# A nanobody against an FkbM family methyltransferase

## The starting interface

The starting design was a 125-residue nanobody (VHH), set against the strands of an FkbM family methyltransferase from Pseudomonadota. The target sequence may represent just one domain. Structures and outcomes alike are computer predictions, and none was measured.

Target: MWLTEALAATLRPGMVFADVGANLGYFTLLAADLVGSQGRVHAFEPNPPIAGRLRRSVQVNGFAERVSLHECGLSDV

Starting nanobody: QVQLVESGGGSVQAGGSLRLSCVASGDTSSNYVYGWFRQAPGKEREGVAALLPRVDFTYYADSVKGRFTVSLDNAKNTVYLQMNSLKPEDTALYYCAARRMPFLFNIGAESFDYWGQGTQVTVSA

Folding the sequences together gives this model.
């Protein structure tokens, strides 16, 4: 997948990554693996059932300490 | 497409405060990510803060958390960086930066397309 290859080529350990519209977390988990334990991924998913599944997937893959999941919607400002 | 002009830099004693302003003009919208970066002499440019207005999210480097606050005034198309409890280590040339917000991106200097000229902040002991 082109986007997967692009992420692997650009993400380095320690980087901070944003996944806007994370859905079930394919890119969130890929980024979490690439940025390593010193990095951070901020995942944004407003749909509560989907965010719940993403949170469990993050935990099962051992990325709970490096992934911050945000269920917030769009700002009015 | 977007022009950025910083202001508000200056000299202040340790423990003091400054507020930087970054006026954005041109094709401005809520689809932009804004960032503040800084570069001290002889060092690489480092990220200080980022603002993702579309999802109401702010990011801060560990070194400034709790001391700096980034905000956006949409009516004035102005991004602010409020800097409190300043330390000599905060001395640097501060840059405002912007890019269109994609779905996937790293929050680092290499990801930003538009840059201001920089404004100098000097914090004396």
């Amino acid at each position: 997948m082109w986007l997967t290859e692009a992420l692997a080529a650009t993400l380095r350990p320690g980087m901070v990554f944003a996944d806007v519209g994370a859905n079930l977390g394919y890119f969130t988990l890929l980024a979490a693996d690439l940025v390593g334990s010193q990095g951070r991924v901020h995942a944004f998913e407003p749909n509560p059932p989907i965010a719940g599944r993403l949170r469990r997937s993050v935990q099962v893959n051992g990325f709970a300490e490096r992934v911050s999941l945000h269920e917030c919607g769009l700002s009015d400002v | 497409q977007v022009q950025l002009v910083e202001s508000g830099g200056g000299s202040v004693q340790a423990g003091g405060s400054l507020r930087l302003s970054c006026v954005a003009s041109g094709d401005t919208s809520s689809n932009y990510v804004y960032g503040w970066f800084r570069q001290a002499p002889g060092k690489e440019r480092e990220g200080v803060a980022a603002l993702l207005p579309r999802v109401d999210f702010t990011y801060y480097a560990d070194s400034v958390k709790g001391r700096f606050t980034v905000s956006l005034d949409n009516a004035k198309n102005t991004v602010y960086l409020q800097m409190n409890s300043l330390k000599p280590e905060d001395t640097a040339l501060y840059y405002c930066a912007a890019r269109r917000m994609p779905f996937l991106f790293n929050i680092g200097a290499e990801s930003f397309d538009y840059w201001g000229q920089g404004t100098q902040v000097t914090v004396s002991a």

Numbering runs sequentially along each chain and follows no antibody scheme.

The nanobody's CDR3 lay along a target strand, with F103, F105 and I107 making backbone hydrogen bonds to target V20, A18 and V16, respectively. Between them, L104 nestled against target L3, F17, D19 and F27. On either side, M101 met target V20 and N106 met target M15.

CDR2 covered the neighbouring surface. L52 and V55 leaned on target F44, F57 on target H42, F44 and H70, and Y59 on target V16. R54 lay against target L74 and made a backbone hydrogen bond with S75.

Each round substituted residues in the baseline, the best nanobody up to that point.

## The CDR3 strand and its surroundings

As I read it, T28I+F103R+I107L in round 1 was a large predicted gain for binding. F103 had offered only its backbone bond to target V20. R103 kept that bond and added a salt bridge with target D19 and a hydrogen bond to the G21 backbone. L107 preserved the contacts with target V16, while position 28 in CDR1 had no lasting contact before or after. Pairing a positive charge with D19 seemed the likeliest cause, though it was not isolated. All three substitutions entered the baseline.

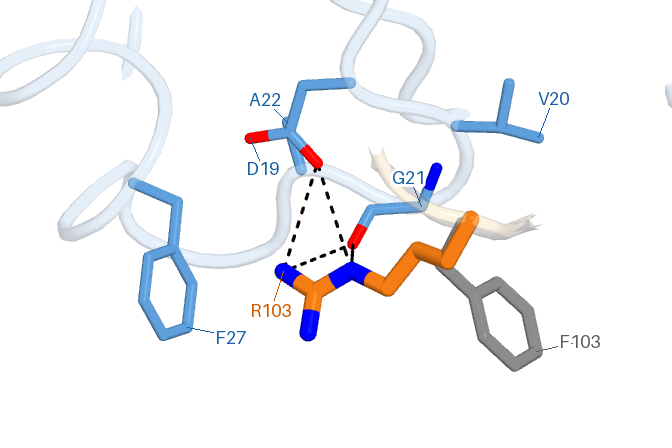
F103R beside target D19, V20 and G21, with the old side chain gray, the new one orange and target residues blue. Each close-up shows one of several predicted models, with close polar atoms joined by dashes; the text counts only contacts that most of the models share.

Round 2 altered the binder by S30N+Y59F+M101W, and its predicted grip loosened sharply. The variant could not be placed reliably, so its contacts were unknown. S30 had hydrogen-bonded to the target V77 backbone, Y59 had touched target V16, and M101 had touched target V20. A rigid tryptophan may have fitted poorly in place of flexible methionine, but the other changes could also have mattered.

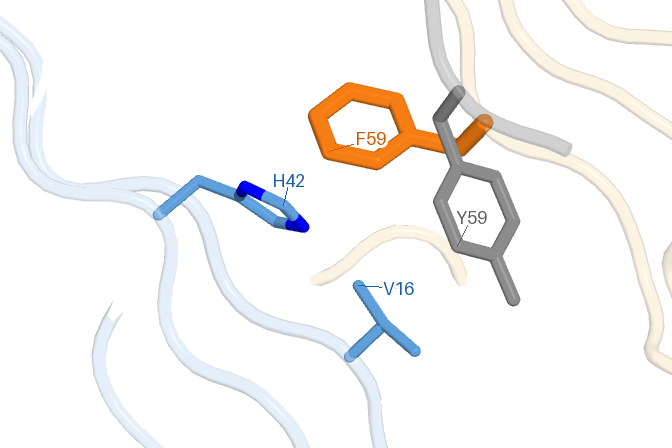
Y59F near target V16 and H42.

In predicted binding, round 3's L52F+R103L+F105I was a long step backward from the baseline, with no dependable pose. Leucine could not replace R103's salt bridge to target D19. The other substitutions put a larger ring where L52 had met target F44 and removed F105's ring from target A18, so the blame could not be assigned.

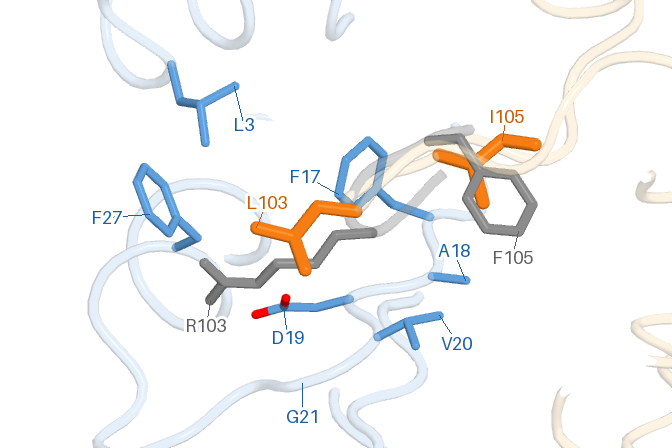
R103L and F105I around target A18, D19 and V20.

## CDR2 and the target's C-terminal loop

The S30T+P53R+P102L variant of round 4 roughly maintained the predicted affinity. T30 traded serine's hydrogen bond to target V77 for close contact with the same residue. R53 grazed target S75, as proline had, and also V77, while R54 gained a hydrogen bond to the S75 backbone. L102 only brushed target V20, like P102 before it. These peripheral positions appeared tolerant, but the baseline stayed unchanged.

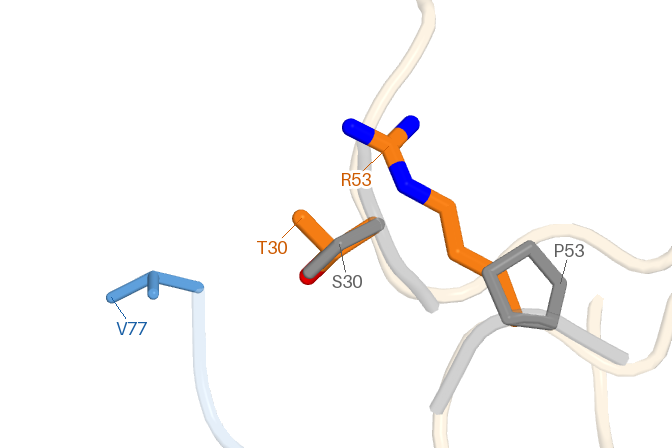
P53R and S30T near target V77.

I took round 5's V55M+F57L to be a heavy loss for predicted binding. No convincing placement emerged. In the baseline, V55 had sat against target F44 and L74, and F57 against target H42, F44 and H70. Both replacements were hydrophobic, which suggested that shape mattered too, since leucine lacks a flat face to present to those rings.

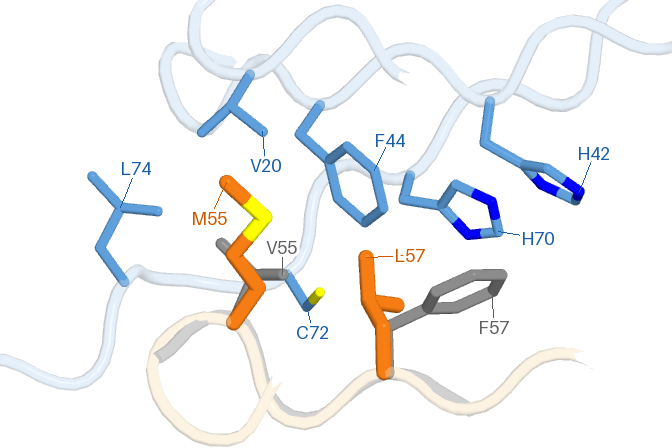
V55M and F57L near target H42, F44, H70 and L74, with the variant laid onto the earlier design's pose.

In round 6 the binder received Y59W+A109P, and its modelled grip tightened. W59 rested on target V16 just as tyrosine had, and position 109 in CDR3 stayed clear of the target. The broader ring may have covered V16 better, or proline may have stiffened the loop, but the contacts did not settle this. Both substitutions were carried forward.

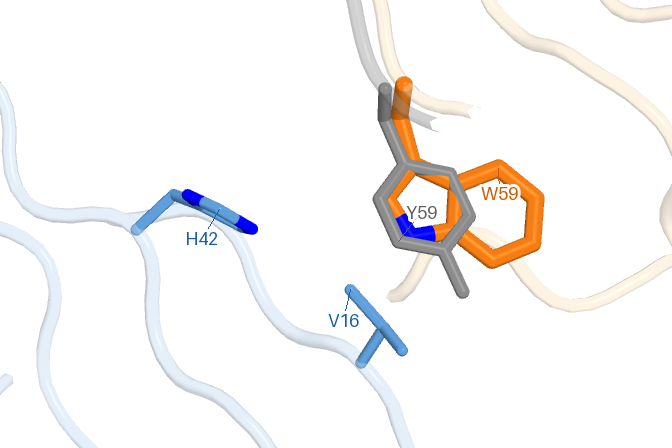
Y59W beside target V16 and H42.

## The hydrophobic contacts of both loops

For expected binding, F57H+F105I+N106Y in round 7 fell far behind the baseline. Its position on the target was uncertain. Histidine put a smaller, more polar ring at the target's H42, F44 and H70 patch, and isoleucine again replaced the ring over target A18. Tyrosine added bulk where N106 had only skimmed target L11, M15, V16 and F17. Any of these could have disturbed the fit.

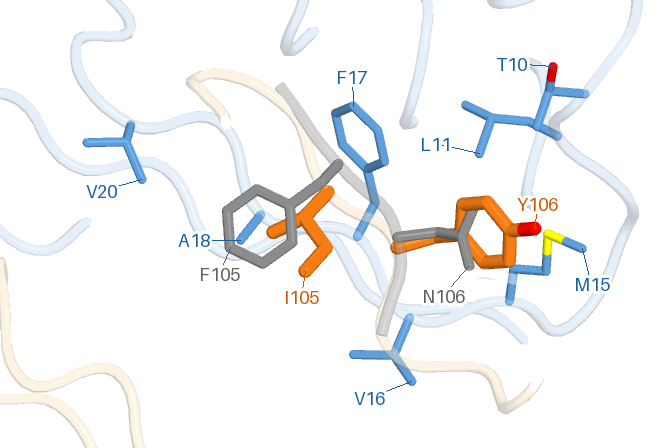
N106Y and F105I near target L11, M15, F17 and A18.

With R54I+V55Q+F105R in round 8, predicted affinity dropped steeply and the pose became unreliable. R54 had lain along target L74, V55 against target F44 and G73, and F105 over target A18. Polar glutamine and charged arginine were plausibly poor partners for the last two, largely nonpolar, sites.

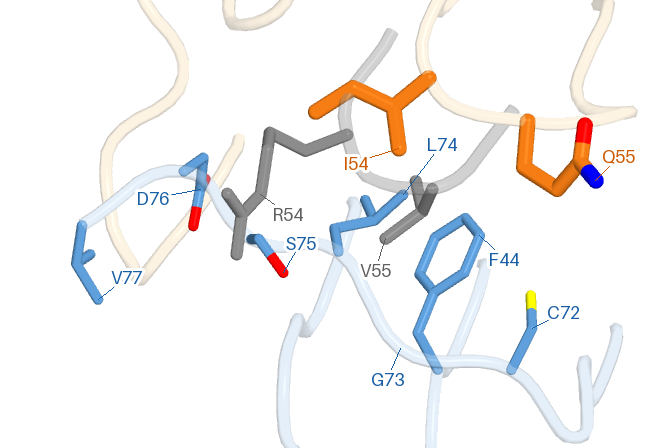
V55Q and R54I near target F44, G73 and L74.

To my eye, round 9's R54Y+F57Y+L104F was a major predicted loss, leaving no trustworthy complex. The tyrosines changed the side chains facing target L74 and the aromatic patch. L104 had fitted among target L3, F17, D19 and F27, where phenylalanine may have been too large, although it was never tested alone.

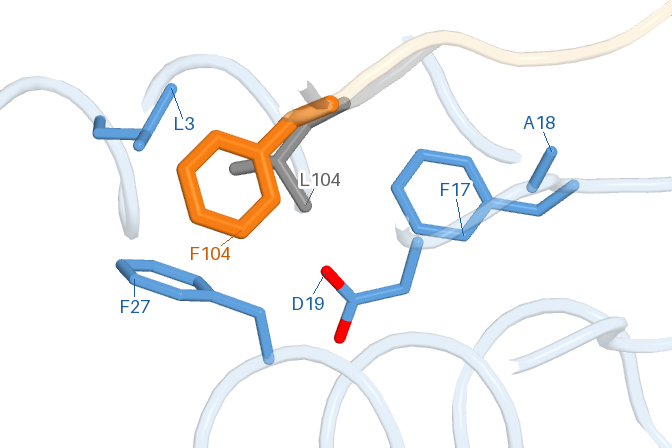
L104F among target L3, F17, D19 and F27.

Round 10 changed the binder by W59Y+R103F+L107I, and its computed hold weakened greatly. These were all returns to starting residues. Y59 and I107 still contacted target V16, and F103 kept the backbone bond to target V20 while resting against it. The D19 salt bridge and G21 hydrogen bond disappeared, however. A backbone bond from R54 to target S75 and contact between V55 and target L74 did not compensate. This supported a role for R103 without separating it from the other reversals.

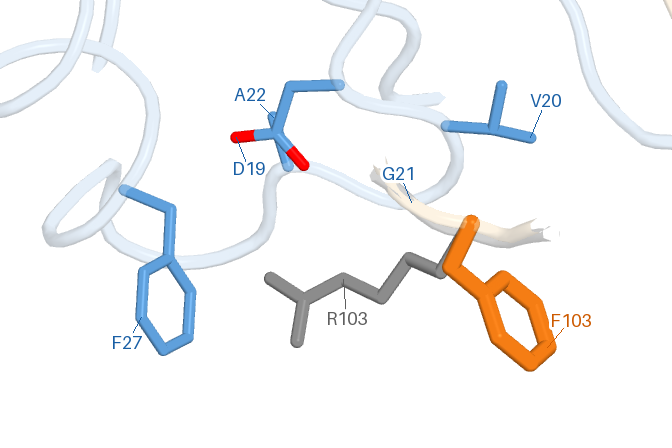
R103F beside target D19, V20 and G21.

As for modelled binding, L52R+P102Y+E110F in round 11 was a severe setback from the baseline, and no pose was credible. P102 and E110 had only lightly touched target V20 and M15, respectively. L52 had pressed against target F44, making a charge in that hydrophobic contact my main suspect.

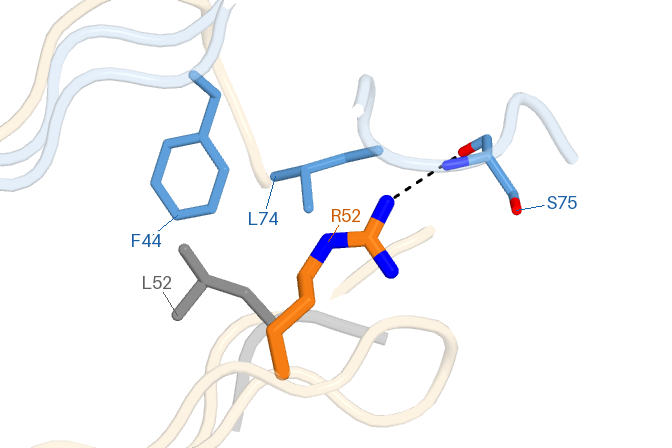
L52R near target F44, L74 and S75.

## The aromatic patch and the middle of CDR3

Round 12's F57Y+R103G variant had much lower predicted affinity and could not be positioned with confidence. Tyrosine added a hydroxyl to the ring facing target H42, F44 and H70. Glycine removed the side chain that had paired with target D19, and may also have made the strand too flexible.

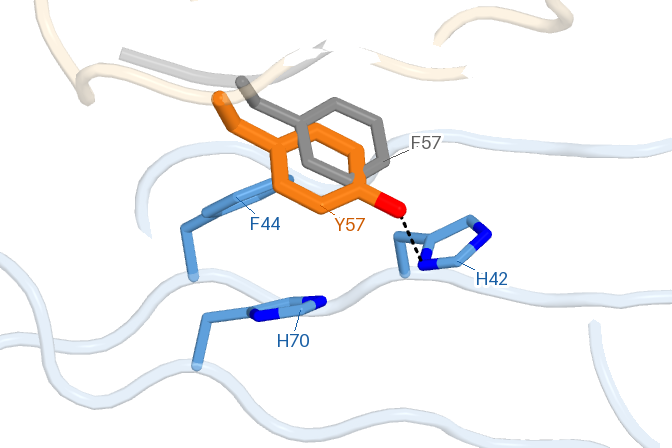
F57Y near target H42, F44 and H70.

I counted F57Y+P102S+L104G in round 13 as a predicted loss for binding. Here a pose survived. Y57 retained phenylalanine's contacts and added a hydrogen bond to target H42, while S102 still just grazed target V20. G104 lost leucine's contact with target L3 and F27 and only skimmed F17, A18 and D19. R103 also lost its bond to target G21.

The emptied space at 104 probably explained the decline. Because Y57 could be accommodated here, suspicion in rounds 9 and 12 shifted toward the substitutions that accompanied it.

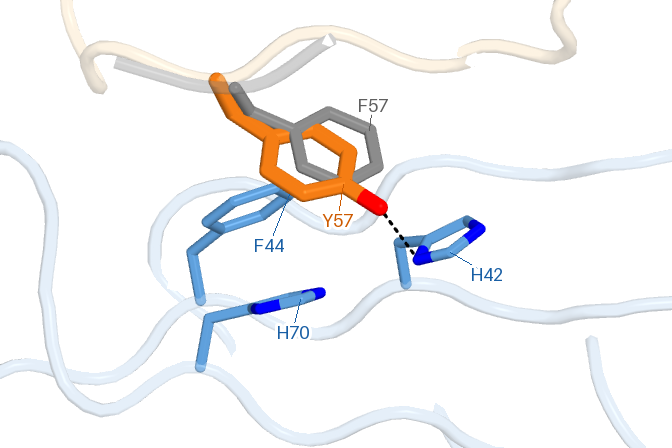
F57Y against target H42, F44 and H70.

The binder took on F105I+N106R+L107W in round 14, and its expected grip slackened markedly. No clear arrangement was found. The stretch that had bonded to target A18 and V16 and brushed M15 now carried a branched residue followed by two large ones, which may have upset strand pairing. F105I had likewise appeared in rounds 3 and 7, always with other changes.

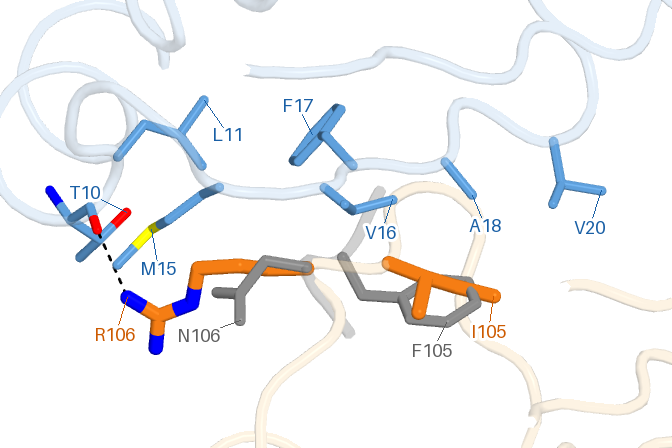
N106R and F105I near target M15, V16, F17 and A18.

In terms of predicted binding, round 15's L52I+F57L was far inferior to the baseline, with the pose unresolved. Isoleucine moved the branch point of the side chain that had met target F44, and leucine removed the ring beside target H42, F44 and H70. Together with round 5, this suggested that the patch preferred an aromatic partner.

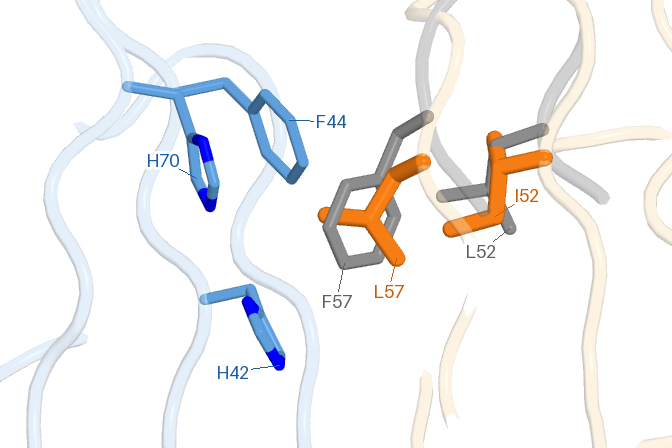
F57L and L52I near target H42, F44 and H70.

Computed affinity for round 16's R54G+F105W+N106G variant decreased sharply, and its placement was doubtful. The glycines stripped away side chains that had met target L74 and brushed the region around M15, while tryptophan enlarged the ring over target A18. Either looser loops or crowding could have been responsible.

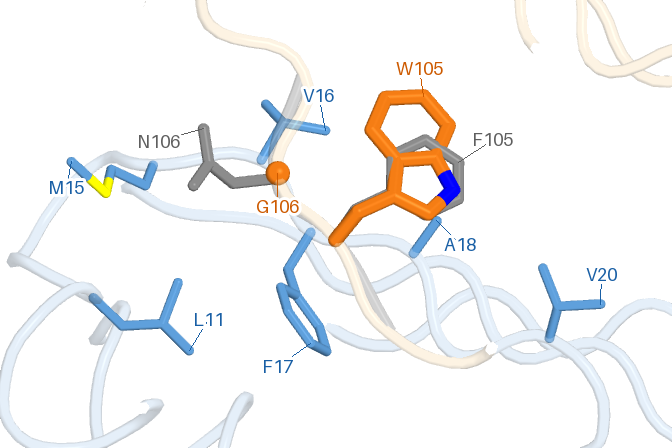
F105W and N106G near target M15, F17 and A18.

## The rim of the interface

The way I saw it, S29F+R99M+P102R in round 17 was a gain for predicted binding. Positions 29 in CDR1 and 99 in CDR3 made no persistent target contact before or after, and R102 brushed target V20 as proline had. The contacts did not explain the gain, although an effect on loop shape was possible. All three substitutions were kept.

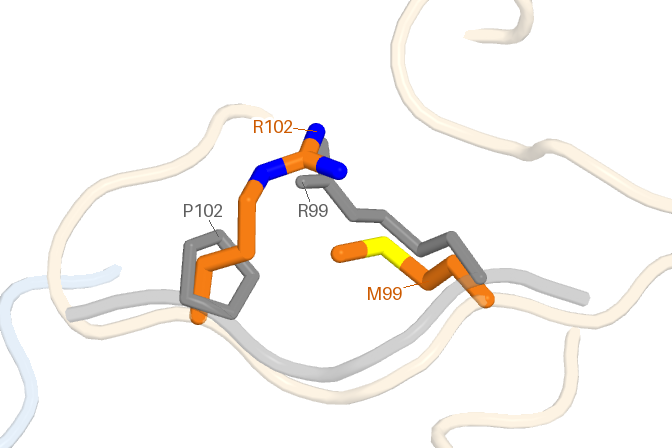
P102R and R99M, with no target residue close enough to be drawn.

## What the target wants

The best design came from round 17 and carried T28I+S29F+Y59W+R99M+P102R+F103R+I107L+A109P. Its interface was modelled with confidence, and its predicted binding was far better than the starting design's.

Final nanobody: QVQLVESGGGSVQAGGSLRLSCVASGDIFSNYVYGWFRQAPGKEREGVAALLPRVDFTWYADSVKGRFTVSLDNAKNTVYLQMNSLKPEDTALYYCAAMRMRRLFNLGPESFDYWGQGTQVTVSA

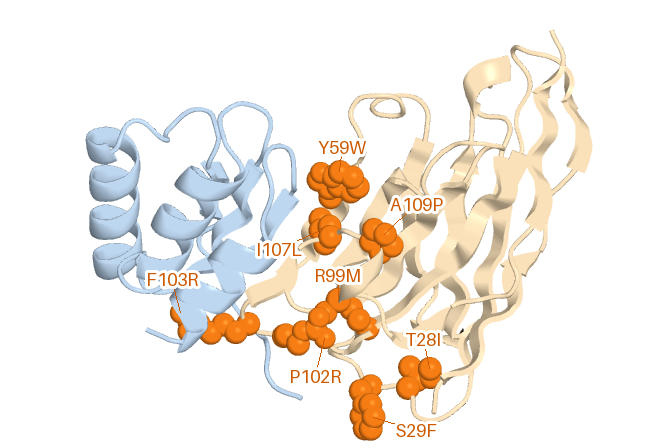
The final complex, with the target pale blue, the binder pale orange and side chains that differ from the start shown as orange spheres.

The predictions favored a CDR3 whose backbone at 103, 105 and 107 paired with target V20, A18 and V16. Its preferred side chains were arginine at 103 for target D19, leucine at 104 for the space by target L3, F17 and F27, and phenylalanine at 105 over target A18. M101, N106 and L107 supported them at target V20, M15 and V16.

In CDR2, they favored an aromatic ring at 57 against target H42, F44 and H70, with compact hydrophobic L52 and V55 beside it. R54 suited target L74 and S75, and W59 suited target V16. Binder position 102 tolerated varied chemistry.

Most positions were changed only in combination, so the cautions remain inferences. The predictions argued against losing the charge at 103, emptying or enlarging 104, replacing F105, removing the ring at 57, and bringing polar or charged side chains into the contact with target F44.